A flat, greasy patch beside a polar, positively charged rim is an awkward surface to bind. The patch rewards nonpolar side chains that fit closely, while the rim offers charges and hydrogen-bonding groups that lose their water when covered and need something in return. The exposed backbone of a strand adds a third demand, because its polar groups also look for partners. The target here, a YolD-like family protein from Flavobacteriales, presents all three together. The sequence shown may be only one domain of it.

Target sequence: MQEVVKTKPQIIEKELIPQLKFPKELSHVQQEGLMEKLIEATKLGNIDHVKVAIVFEDSEGVKQVETTIWAAGLNYICLKGGMWLPIANIIKIETL

The binder was a small protein of 85 residues, built mainly from three helices.

Starting binder sequence: SESEREREELEVLESEKEKLYRLQEELARASEKNLEHIKRKLKRLLKRLKRFGGTSSEFKDLKKRVKDIIAFVEMEKIFFREEEQ

In silico complex, binder last:
């Protein structure tokens, strides 16, 4: 069984997110229980300022940002600094 | 006294952080129809922070965080409207 992501993600600064283009369909399998992990990460970010690695897919491929999650909404998450990332394109998150 | 004010500020900060966390949980499980109610609660939280007038960096950071989350909720509301043609 192949894993969700086999290649090393390109790490970018979260400030570049507004310039990215996101495909409507994810070509990778999302981490099981992703929404629950986003909620937990939001708590950790608000209480302890804990950063997470967020691996996602845009039109160019698999990328990663390392930041604090401030909120998870219906279709997007809000990152520290006010940038937004579509949940549909998130592959997985990991605590740092 | 000054030390009593500092202690009061820390208590308000922790209490409002807990309320914010509950709203963030509500937001993560919200439907379209719940977004306006959540925004109103966030605005009331921000108003309480402004009225208290805390001066620590953590207090100022919390106010900024709440402002950012309010803007985020408003964007989520607009996004839903544009997709429901």
């Amino acid at each position: 069984m192949q894993e969700v992501v086999k290649t090393k993600p390109q790490i970018i600064e979260k400030e570049l997110i507004p310039q990215l283009k996101f495909p409507k369909e994810l070509s990778h399998v999302q981490q099981e229980g992703l929404m629950e992990k986003l909620i937990e990460a939001t708590k950790l970010g608000n209480i302890d300022h804990v950063k997470v690695a967020i691996v996602f897919e845009d039109s160019e491929g698999v990328k990663q940002v390392e930041t604090t999650i401030w909120a998870a909404g219906l279709n997007y998450i809000c990152l520290k600094g006010g940038m937004w990332l579509p949940i549909a394109n998130i592959i997985k998150i990991e605590t740092l | 006294s000054e030390s009593e004010r500092e202690r009061e500020e820390l208590e308000v900060l922790e209490s409002e952080k807990e309320k914010l966390y509950r709203l963030q949980e509500e937001l993560a499980r919200a439907s379209e129809k719940n977004l306006e109610h959540i925004k109103r609660k966030l605005k009331r939280l921000l108003k309480r922070l402004k009225r208290f007038g805390g001066t620590s960096s953590e207090f100022k950071d919390l106010k900024k965080r709440v402002k950012d989350i309010i803007a985020f909720v408003e964007m989520e509301k607009i996004f839903f409207r544009e997709e429901e043609q």

Every structure and every change in binding described below was computed, not measured: each reflects how a structure prediction model scored the interface of that variant.

On the target, the site combined helix residues (Met35, Ile39, Thr42, Lys43, Asn46) with strand residues running from Trp70 to Cys78, plus Trp84 and nearby loops. In the starting model, the binder's helix 3 supplied most of the contacts. Its Phe72 sat at the center, against the target's Ala71, Ala72, Gly73, Tyr76, Ile77, Cys78 and Trp84. The binder's helix 1 lay along the target's helical side, where Gln24 hydrogen-bonded to Asn46 and to the backbone of Trp70.

The first mutant carried glutamate in place of Tyr21, on the binder's helix 1. Following this mutation, the binder was predicted to bind the target more strongly. Tyr21 had rested against the target's Lys43. Glu21 made only slight contact with the target's Asn46, but the binder's Glu25, one helical turn along, now formed a salt bridge with Lys43. A likely reason is that a second acidic residue made this stretch of helix a better match for a lysine. Glu21 was carried forward into the running best.

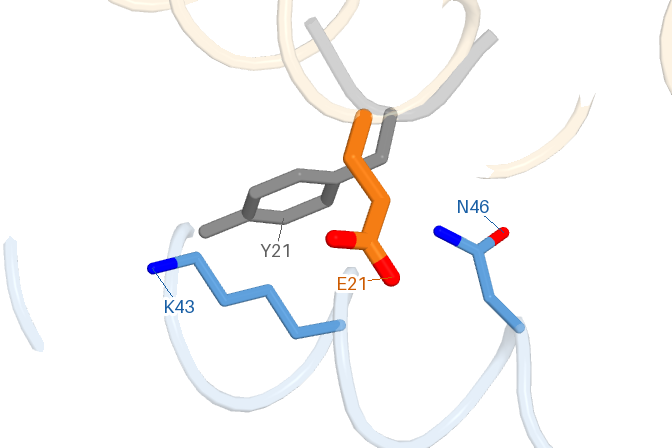
Close-up of glutamate in place of Tyr21, with the old side chain in gray, the new one in orange and the target's Lys43 and Asn46 in blue. Here and below, any dashes link polar atoms that lie close in one sampled model; the text counts only contacts that most of the models share.

The next mutant had glutamine in place of Arg65, on the binder's helix 3. The entry for this mutation lists its predicted effect on binding as favorable. Arg65 had hydrogen-bonded to both the side chain and the backbone of the target's Asn46, and had lain against Asn46 and Trp70. Gln65 kept the side-chain hydrogen bond and the contact with Trp70 but gave up the rest, while the binder's Asp68 gained contact with the target's Gly82. On a count of contacts alone, the gain is not obvious. Perhaps a shorter, uncharged side chain met the same neutral partners at less cost than a long charged one. Gln65 joined the running best.

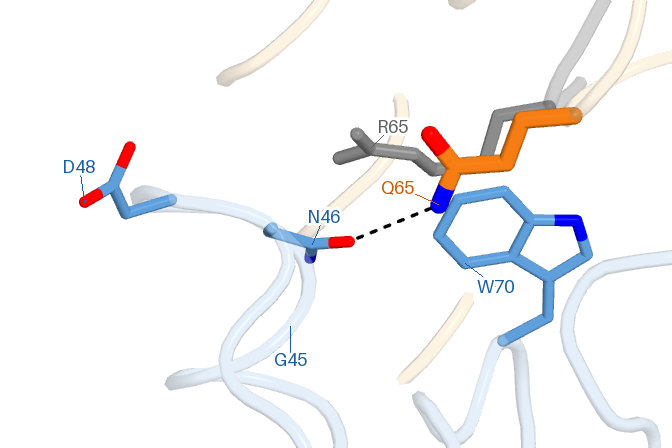
Close-up of glutamine in place of Arg65, shown with the target's Gly45, Asn46, Asp48 and Trp70.

Methionine in place of Lys64 came next, also on the binder's helix 3. As a variant of the running best, this mutant was predicted to be an equally effective binder of the target. Neither Lys64 nor Met64 held a steady contact with the target, which probably explains why the exchange of a charged side chain for a nonpolar one mattered so little. The binder's Glu25 did lose its packing against the target's Lys43, without visible consequence for the prediction. The running best kept Lys64.

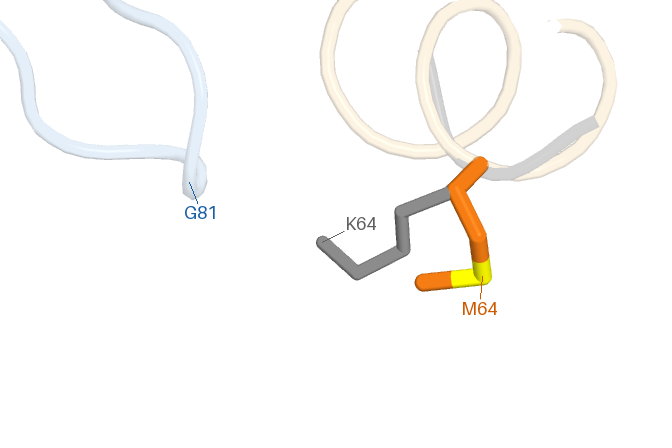
Close-up of methionine in place of Lys64, shown with the target's Gly81.

The following mutant placed histidine in place of Glu76, further along the binder's helix 3. Relative to the running best, this mutation was predicted to weaken the association with the target. The side chain of Glu76 had hydrogen-bonded to the backbone of the target's Leu74, Asn75 and Tyr76, and had also rested on Gly73. His76 lay against Leu74 and made none of those hydrogen bonds, and the binder's Phe72 lost its contact with the target's Ala72. The lost hydrogen bonds are the likeliest cause, since they left polar backbone groups without their partner. Glu76 stayed.

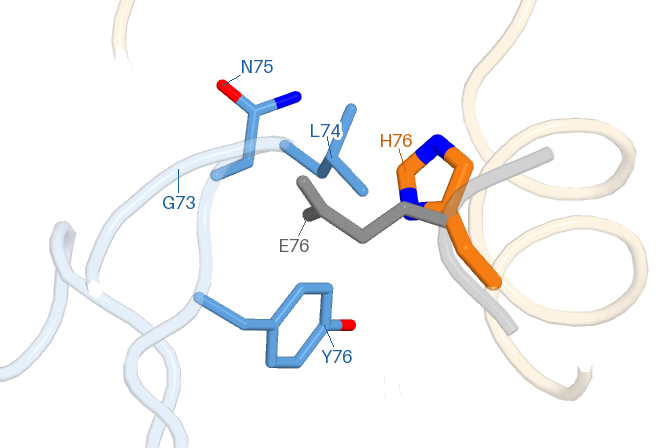
Close-up of histidine in place of Glu76, shown with the target's Gly73, Leu74, Asn75 and Tyr76.

Threonine in place of Ile69 was a mutation in the middle of the binder's helix 3. With it in place, the binder appeared, by prediction, to underperform the running best. Ile69 had packed against the target's Trp70 and Ala71, and Thr69 kept only a trace of both contacts. Nearby, the binder's Lys64 and Gln65 gained contacts with Trp70, while Asp61 lost its contact with the target's His49 and Asp68 lost its hydrogen bond to Trp70. Threonine is smaller and more polar than isoleucine, so it probably covered this nonpolar surface less well. Ile69 was retained.

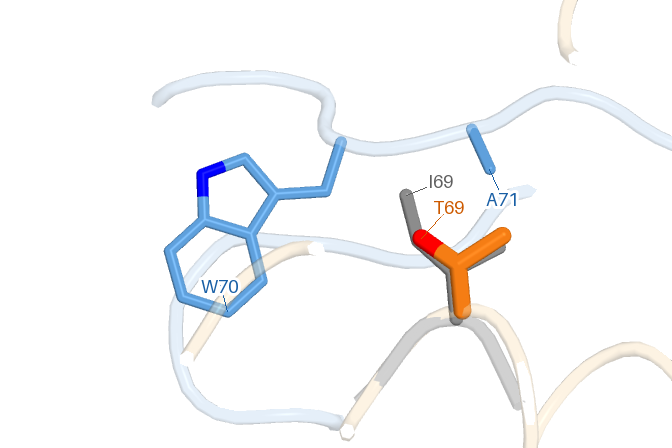
Close-up of threonine in place of Ile69, shown with the target's Trp70 and Ala71.

Then came leucine in place of Asp68, on the same helix. With this mutation, predicted binding weakened. Asp68 had hydrogen-bonded to the target's Trp70 and touched both Trp70 and Gly82. Leu68 touched those two and Gly81 as well, but it could not hydrogen-bond through its side chain. Elsewhere, the binder's Ile69 lost its contact with Trp70 and Asp61 lost its contact with His49. The added nonpolar contact apparently did not repay the loss of a polar side chain here. The running best kept Asp68.

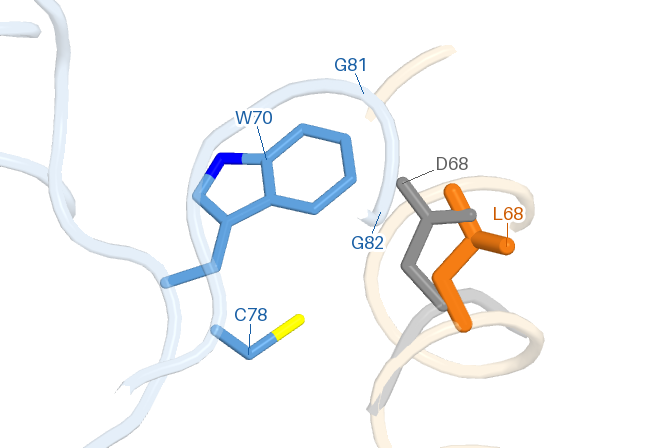
Close-up of leucine in place of Asp68, shown with the target's Trp70, Cys78, Gly81 and Gly82.

Attention now returns to the binder's helix 1, with glutamine in place of Leu27. Following this mutation, the binder was predicted to bind the target far more weakly. In the running best, Leu27 made light contact with the target's Ala71, Ala72 and Gly73. For the mutant, the model settled on no placement it could trust, so the new contacts cannot be read. What can be said is that a polar amide replaced a nonpolar side chain facing a largely nonpolar strand, which is a plausible source of the trouble. Leu27 remained.

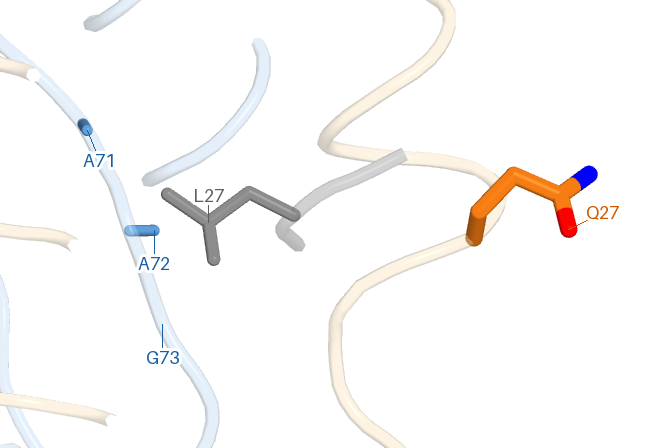
Close-up of glutamine in place of Leu27, with the variant laid onto the earlier design's pose beside the target's Ala71, Ala72 and Gly73.

The next mutant had arginine in place of Ala30, in the loop that follows the binder's helix 1. The entry for this mutation lists its predicted effect on binding as strongly unfavorable. Ala30 had only grazed the target's Leu74, whereas Arg30 lay firmly against it. Even so, the prediction fell sharply, and the binder's Asp61 lost its contact with His49. More contact was therefore not better contact. One inference is that a long, charged side chain was poorly suited to a spot occupied by a small one beside a leucine. Ala30 was kept.

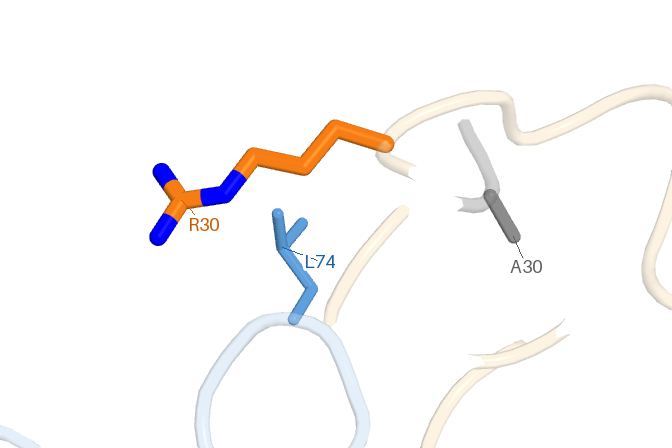
Close-up of arginine in place of Ala30, shown with the target's Leu74.

Methionine in place of Phe80 altered the far end of the contact surface on the binder's helix 3. As a variant of the running best, this mutant was predicted to be an equally effective binder of the target. Phe80 and Met80 both packed against the target's Leu74. Both are large and nonpolar, and an aromatic ring seems not to have been needed for this contact. The running best was left unchanged, with Phe80.

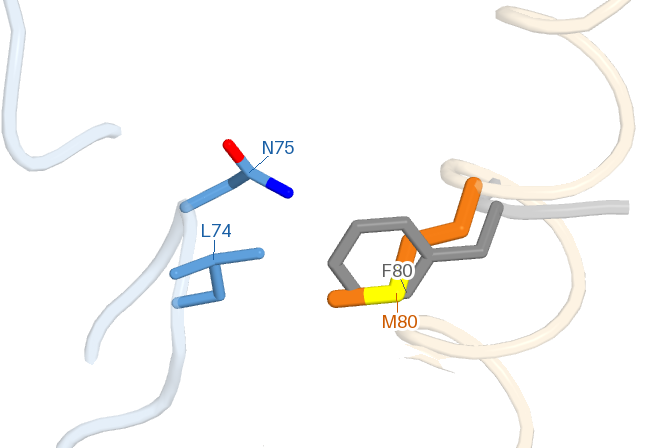
Close-up of methionine in place of Phe80, shown with the target's Leu74 and Asn75.

A second mutation at position 76 put alanine in place of Glu76. Relative to the running best, it was predicted to weaken the association with the target. As with histidine, the hydrogen bonds to the backbone of Leu74, Asn75 and Tyr76 disappeared. Ala76 touched Leu74, and the binder's Leu27 and Leu35 gained contact with that same residue. Against this, Phe72 lost its contacts with the target's Ala72 and Gly73, and Glu25 lost its packing against Lys43. Two quite different replacements had now removed the same hydrogen bonds and been predicted to do worse, which strengthens the case that those bonds mattered. Glu76 stayed.

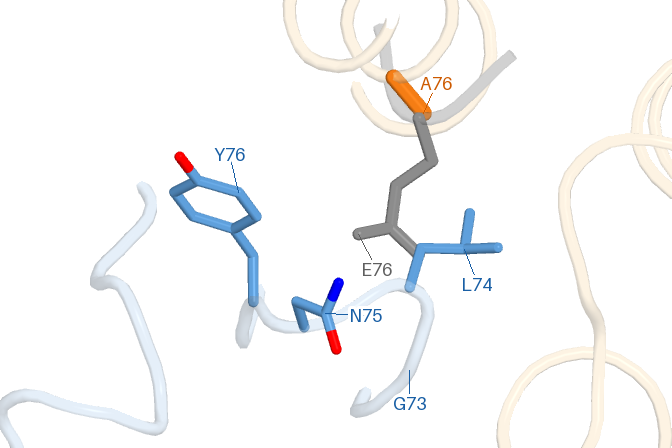
Close-up of alanine in place of Glu76, shown with the target's Gly73, Leu74, Asn75 and Tyr76.

Leucine in place of Ile69 revisited the middle of the binder's helix 3. With it in place, the binder appeared, by prediction, to underperform the running best by a wide margin. Leu69 left the target's Trp70 and Ala71 and packed against Cys78 instead. The binder's Gln24 lost its contact with Thr42, Asp61 its contact with His49, and Asp68 its hydrogen bond to Trp70. Leucine is as large and nonpolar as isoleucine but branches at a different point, so shape, not greasiness, is the probable issue. Ile69 was retained.

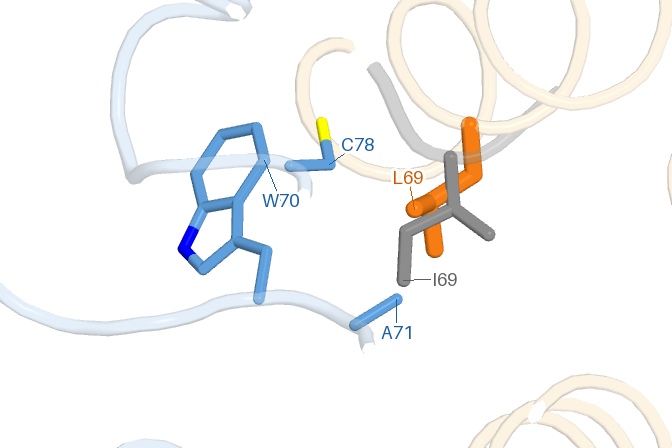
Close-up of leucine in place of Ile69, shown with the target's Trp70, Ala71 and Cys78.

The same position was then tested with valine in place of Ile69. With this mutation, predicted binding weakened. Valine shares isoleucine's branching but is one carbon shorter. Val69 still packed against the target's Ala71 but no longer against Trp70. The binder's Lys64 gained contact with Trp70, while Asp68 lost its hydrogen bond there. The missing carbon probably left the surface less well filled. The running best still carried Ile69.

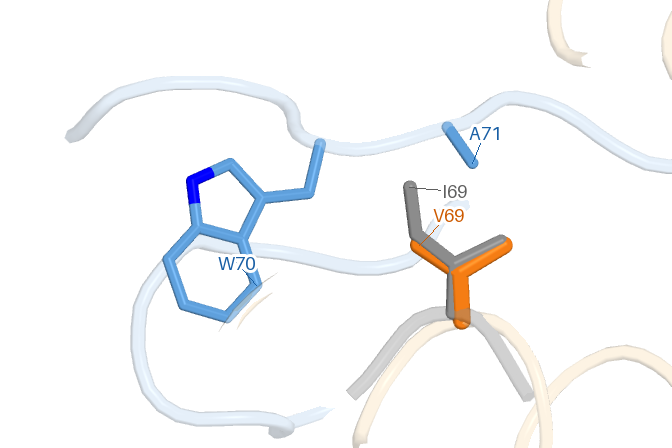
Close-up of valine in place of Ile69, shown with the target's Trp70 and Ala71.

Proline in place of Ala30 went back to the loop after the binder's helix 1. Following this mutation, the binder was predicted to bind the target more weakly. Like arginine, Pro30 made fuller contact with the target's Leu74 than alanine had, and again the binder's Asp61 lost its contact with His49. Both replacements were larger than alanine, so the position may simply have favored a small residue, though the contacts do not prove it. Ala30 was kept.

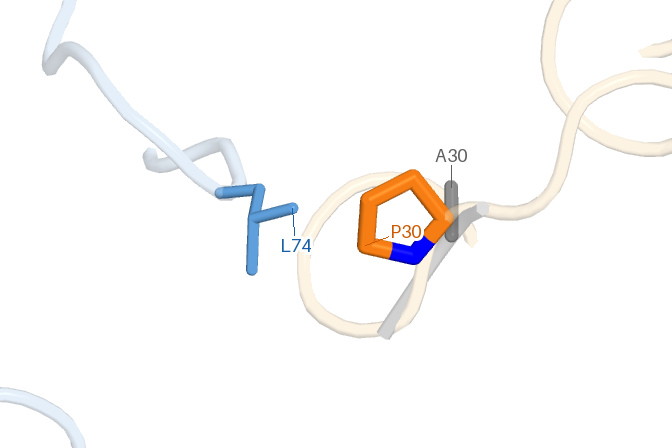
Close-up of proline in place of Ala30, shown with the target's Leu74.

Isoleucine in place of Leu27 was a much gentler change on the binder's helix 1 than glutamine had been. The entry for this mutation lists its predicted effect on binding as unfavorable. Ile27 stayed in light contact with the target's Ala72 and Gly73 but lost Ala71. Asp61 also lost its contact with His49, and Asp68 its hydrogen bond to Trp70. Since both side chains are nonpolar and equal in size, the difference probably lay in their shape. Leu27 remained.

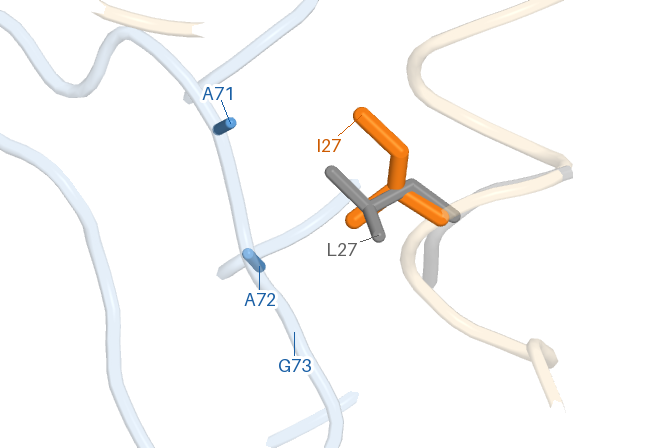
Close-up of isoleucine in place of Leu27, shown with the target's Ala71, Ala72 and Gly73.

The next mutant carried tyrosine in place of Asp61, near the start of the binder's helix 3. As a variant of the running best, it was predicted to be a stronger binder of the target. Asp61 had touched only the target's His49. Tyr61 reached His49, Trp70 and Lys80, and hydrogen-bonded to Trp70. The binder's Lys64 also came to rest on Trp70, while Asp68 lost its hydrogen bond to that residue and Ile69 its contact with it. A large aromatic side chain that can also hydrogen-bond plausibly suited this mixed corner better than a short acidic one. Tyr61 was carried forward.

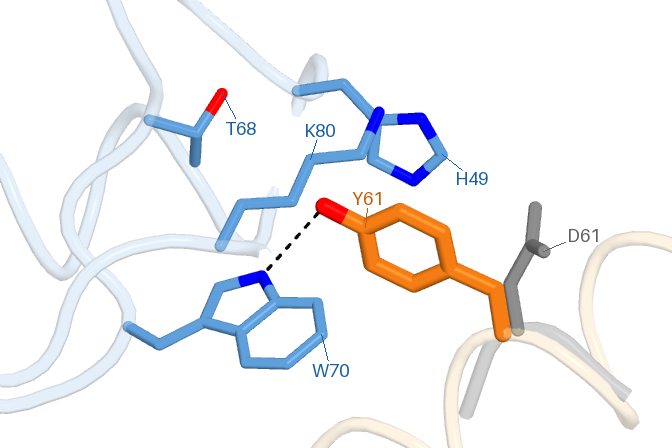
Close-up of tyrosine in place of Asp61, shown with the target's His49, Thr68, Trp70 and Lys80.

Glycine in place of Glu4 changed the beginning of the binder's helix 1. Relative to the running best, this mutation was predicted not to alter the association with the target. Neither Glu4 nor Gly4 had a steady contact with the target, so the null result is unsurprising. Glycine generally makes helices less stable, but no such cost appeared in this prediction. Glu4 stayed.

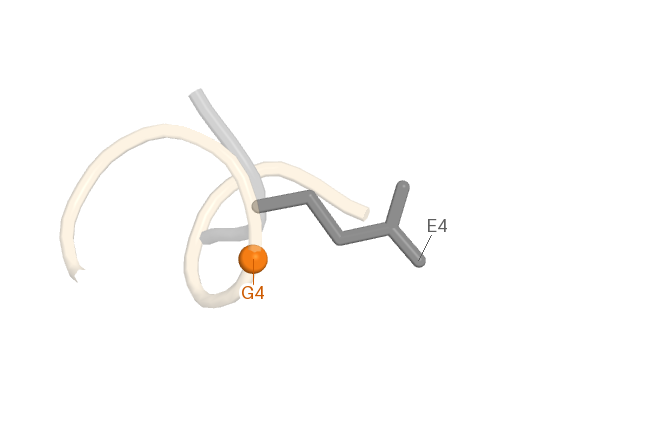
Close-up of glycine in place of Glu4, where no target residue lies close enough to be drawn.

The last mutant tested alanine in place of Tyr61, on the binder's helix 3. With it in place, the binder appeared, by prediction, to underperform the running best. Ala61 had no steady contact with the target, so the packing against His49, Trp70 and Lys80 was lost along with the hydrogen bond to Trp70. The binder's Lys64 also lost Trp70, and Phe80 lost Leu74. The simplest inference is that the tyrosine side chain itself was contributing. Tyr61 was retained.

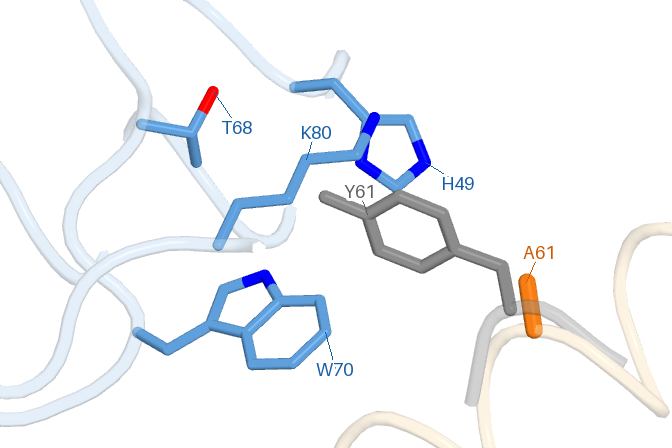
Close-up of alanine in place of Tyr61, shown with the target's His49, Thr68, Trp70 and Lys80.

The overall best was therefore the starting design with three mutations: glutamate in place of Tyr21, tyrosine in place of Asp61 and glutamine in place of Arg65. It was predicted to bind far more strongly than the starting design, through an interface modelled with confidence.

Final binder sequence: SESEREREELEVLESEKEKLERLQEELARASEKNLEHIKRKLKRLLKRLKRFGGTSSEFKYLKKQVKDIIAFVEMEKIFFREEEQ

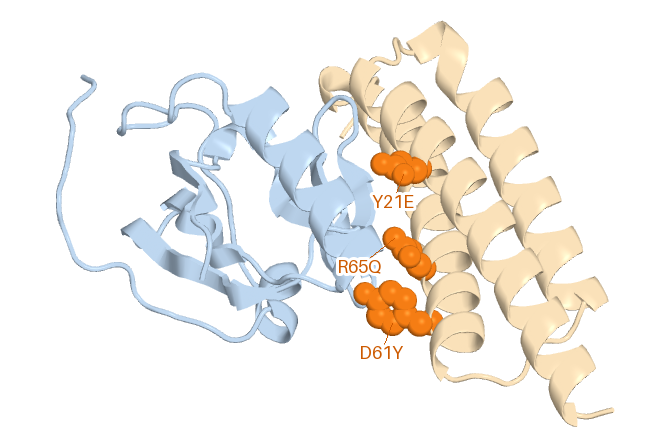
The whole final complex, with the target in pale blue, the binder in pale orange and the side chains that differ from the start as orange spheres.

What this target wants from a binder, as far as the predictions go, is a closely shaped nonpolar face with well-placed polar groups around it. Against the strand around Ala71, they favor leucine at position 27 and isoleucine at position 69; close nonpolar relatives did worse at both. Phe72 filled the center of the modelled interface but was never varied, so its importance is only inferred from its many contacts. At position 80, phenylalanine and methionine served equally well against Leu74.

Around that face, the predictions favor a glutamate at position 76 whose side chain can hydrogen-bond to the strand's backbone, an aspartate rather than a leucine at position 68, and a neutral glutamine rather than an arginine at position 65, near Asn46 and Trp70. The hydrogen bond from Asp68 to Trp70 was not essential in itself, since it was also lost when Tyr61 brought an improvement. Position 61 favors a tyrosine that can cover His49, Trp70 and Lys80. Near Lys43, acidic residues on helix 1 look helpful, though this rests on a single mutation.

The things to avoid are a polar side chain at position 27, anything bulkier than alanine at position 30, and the assumption that more contact means better binding. Both replacements at position 30 gained contact with Leu74 and were still predicted to be worse.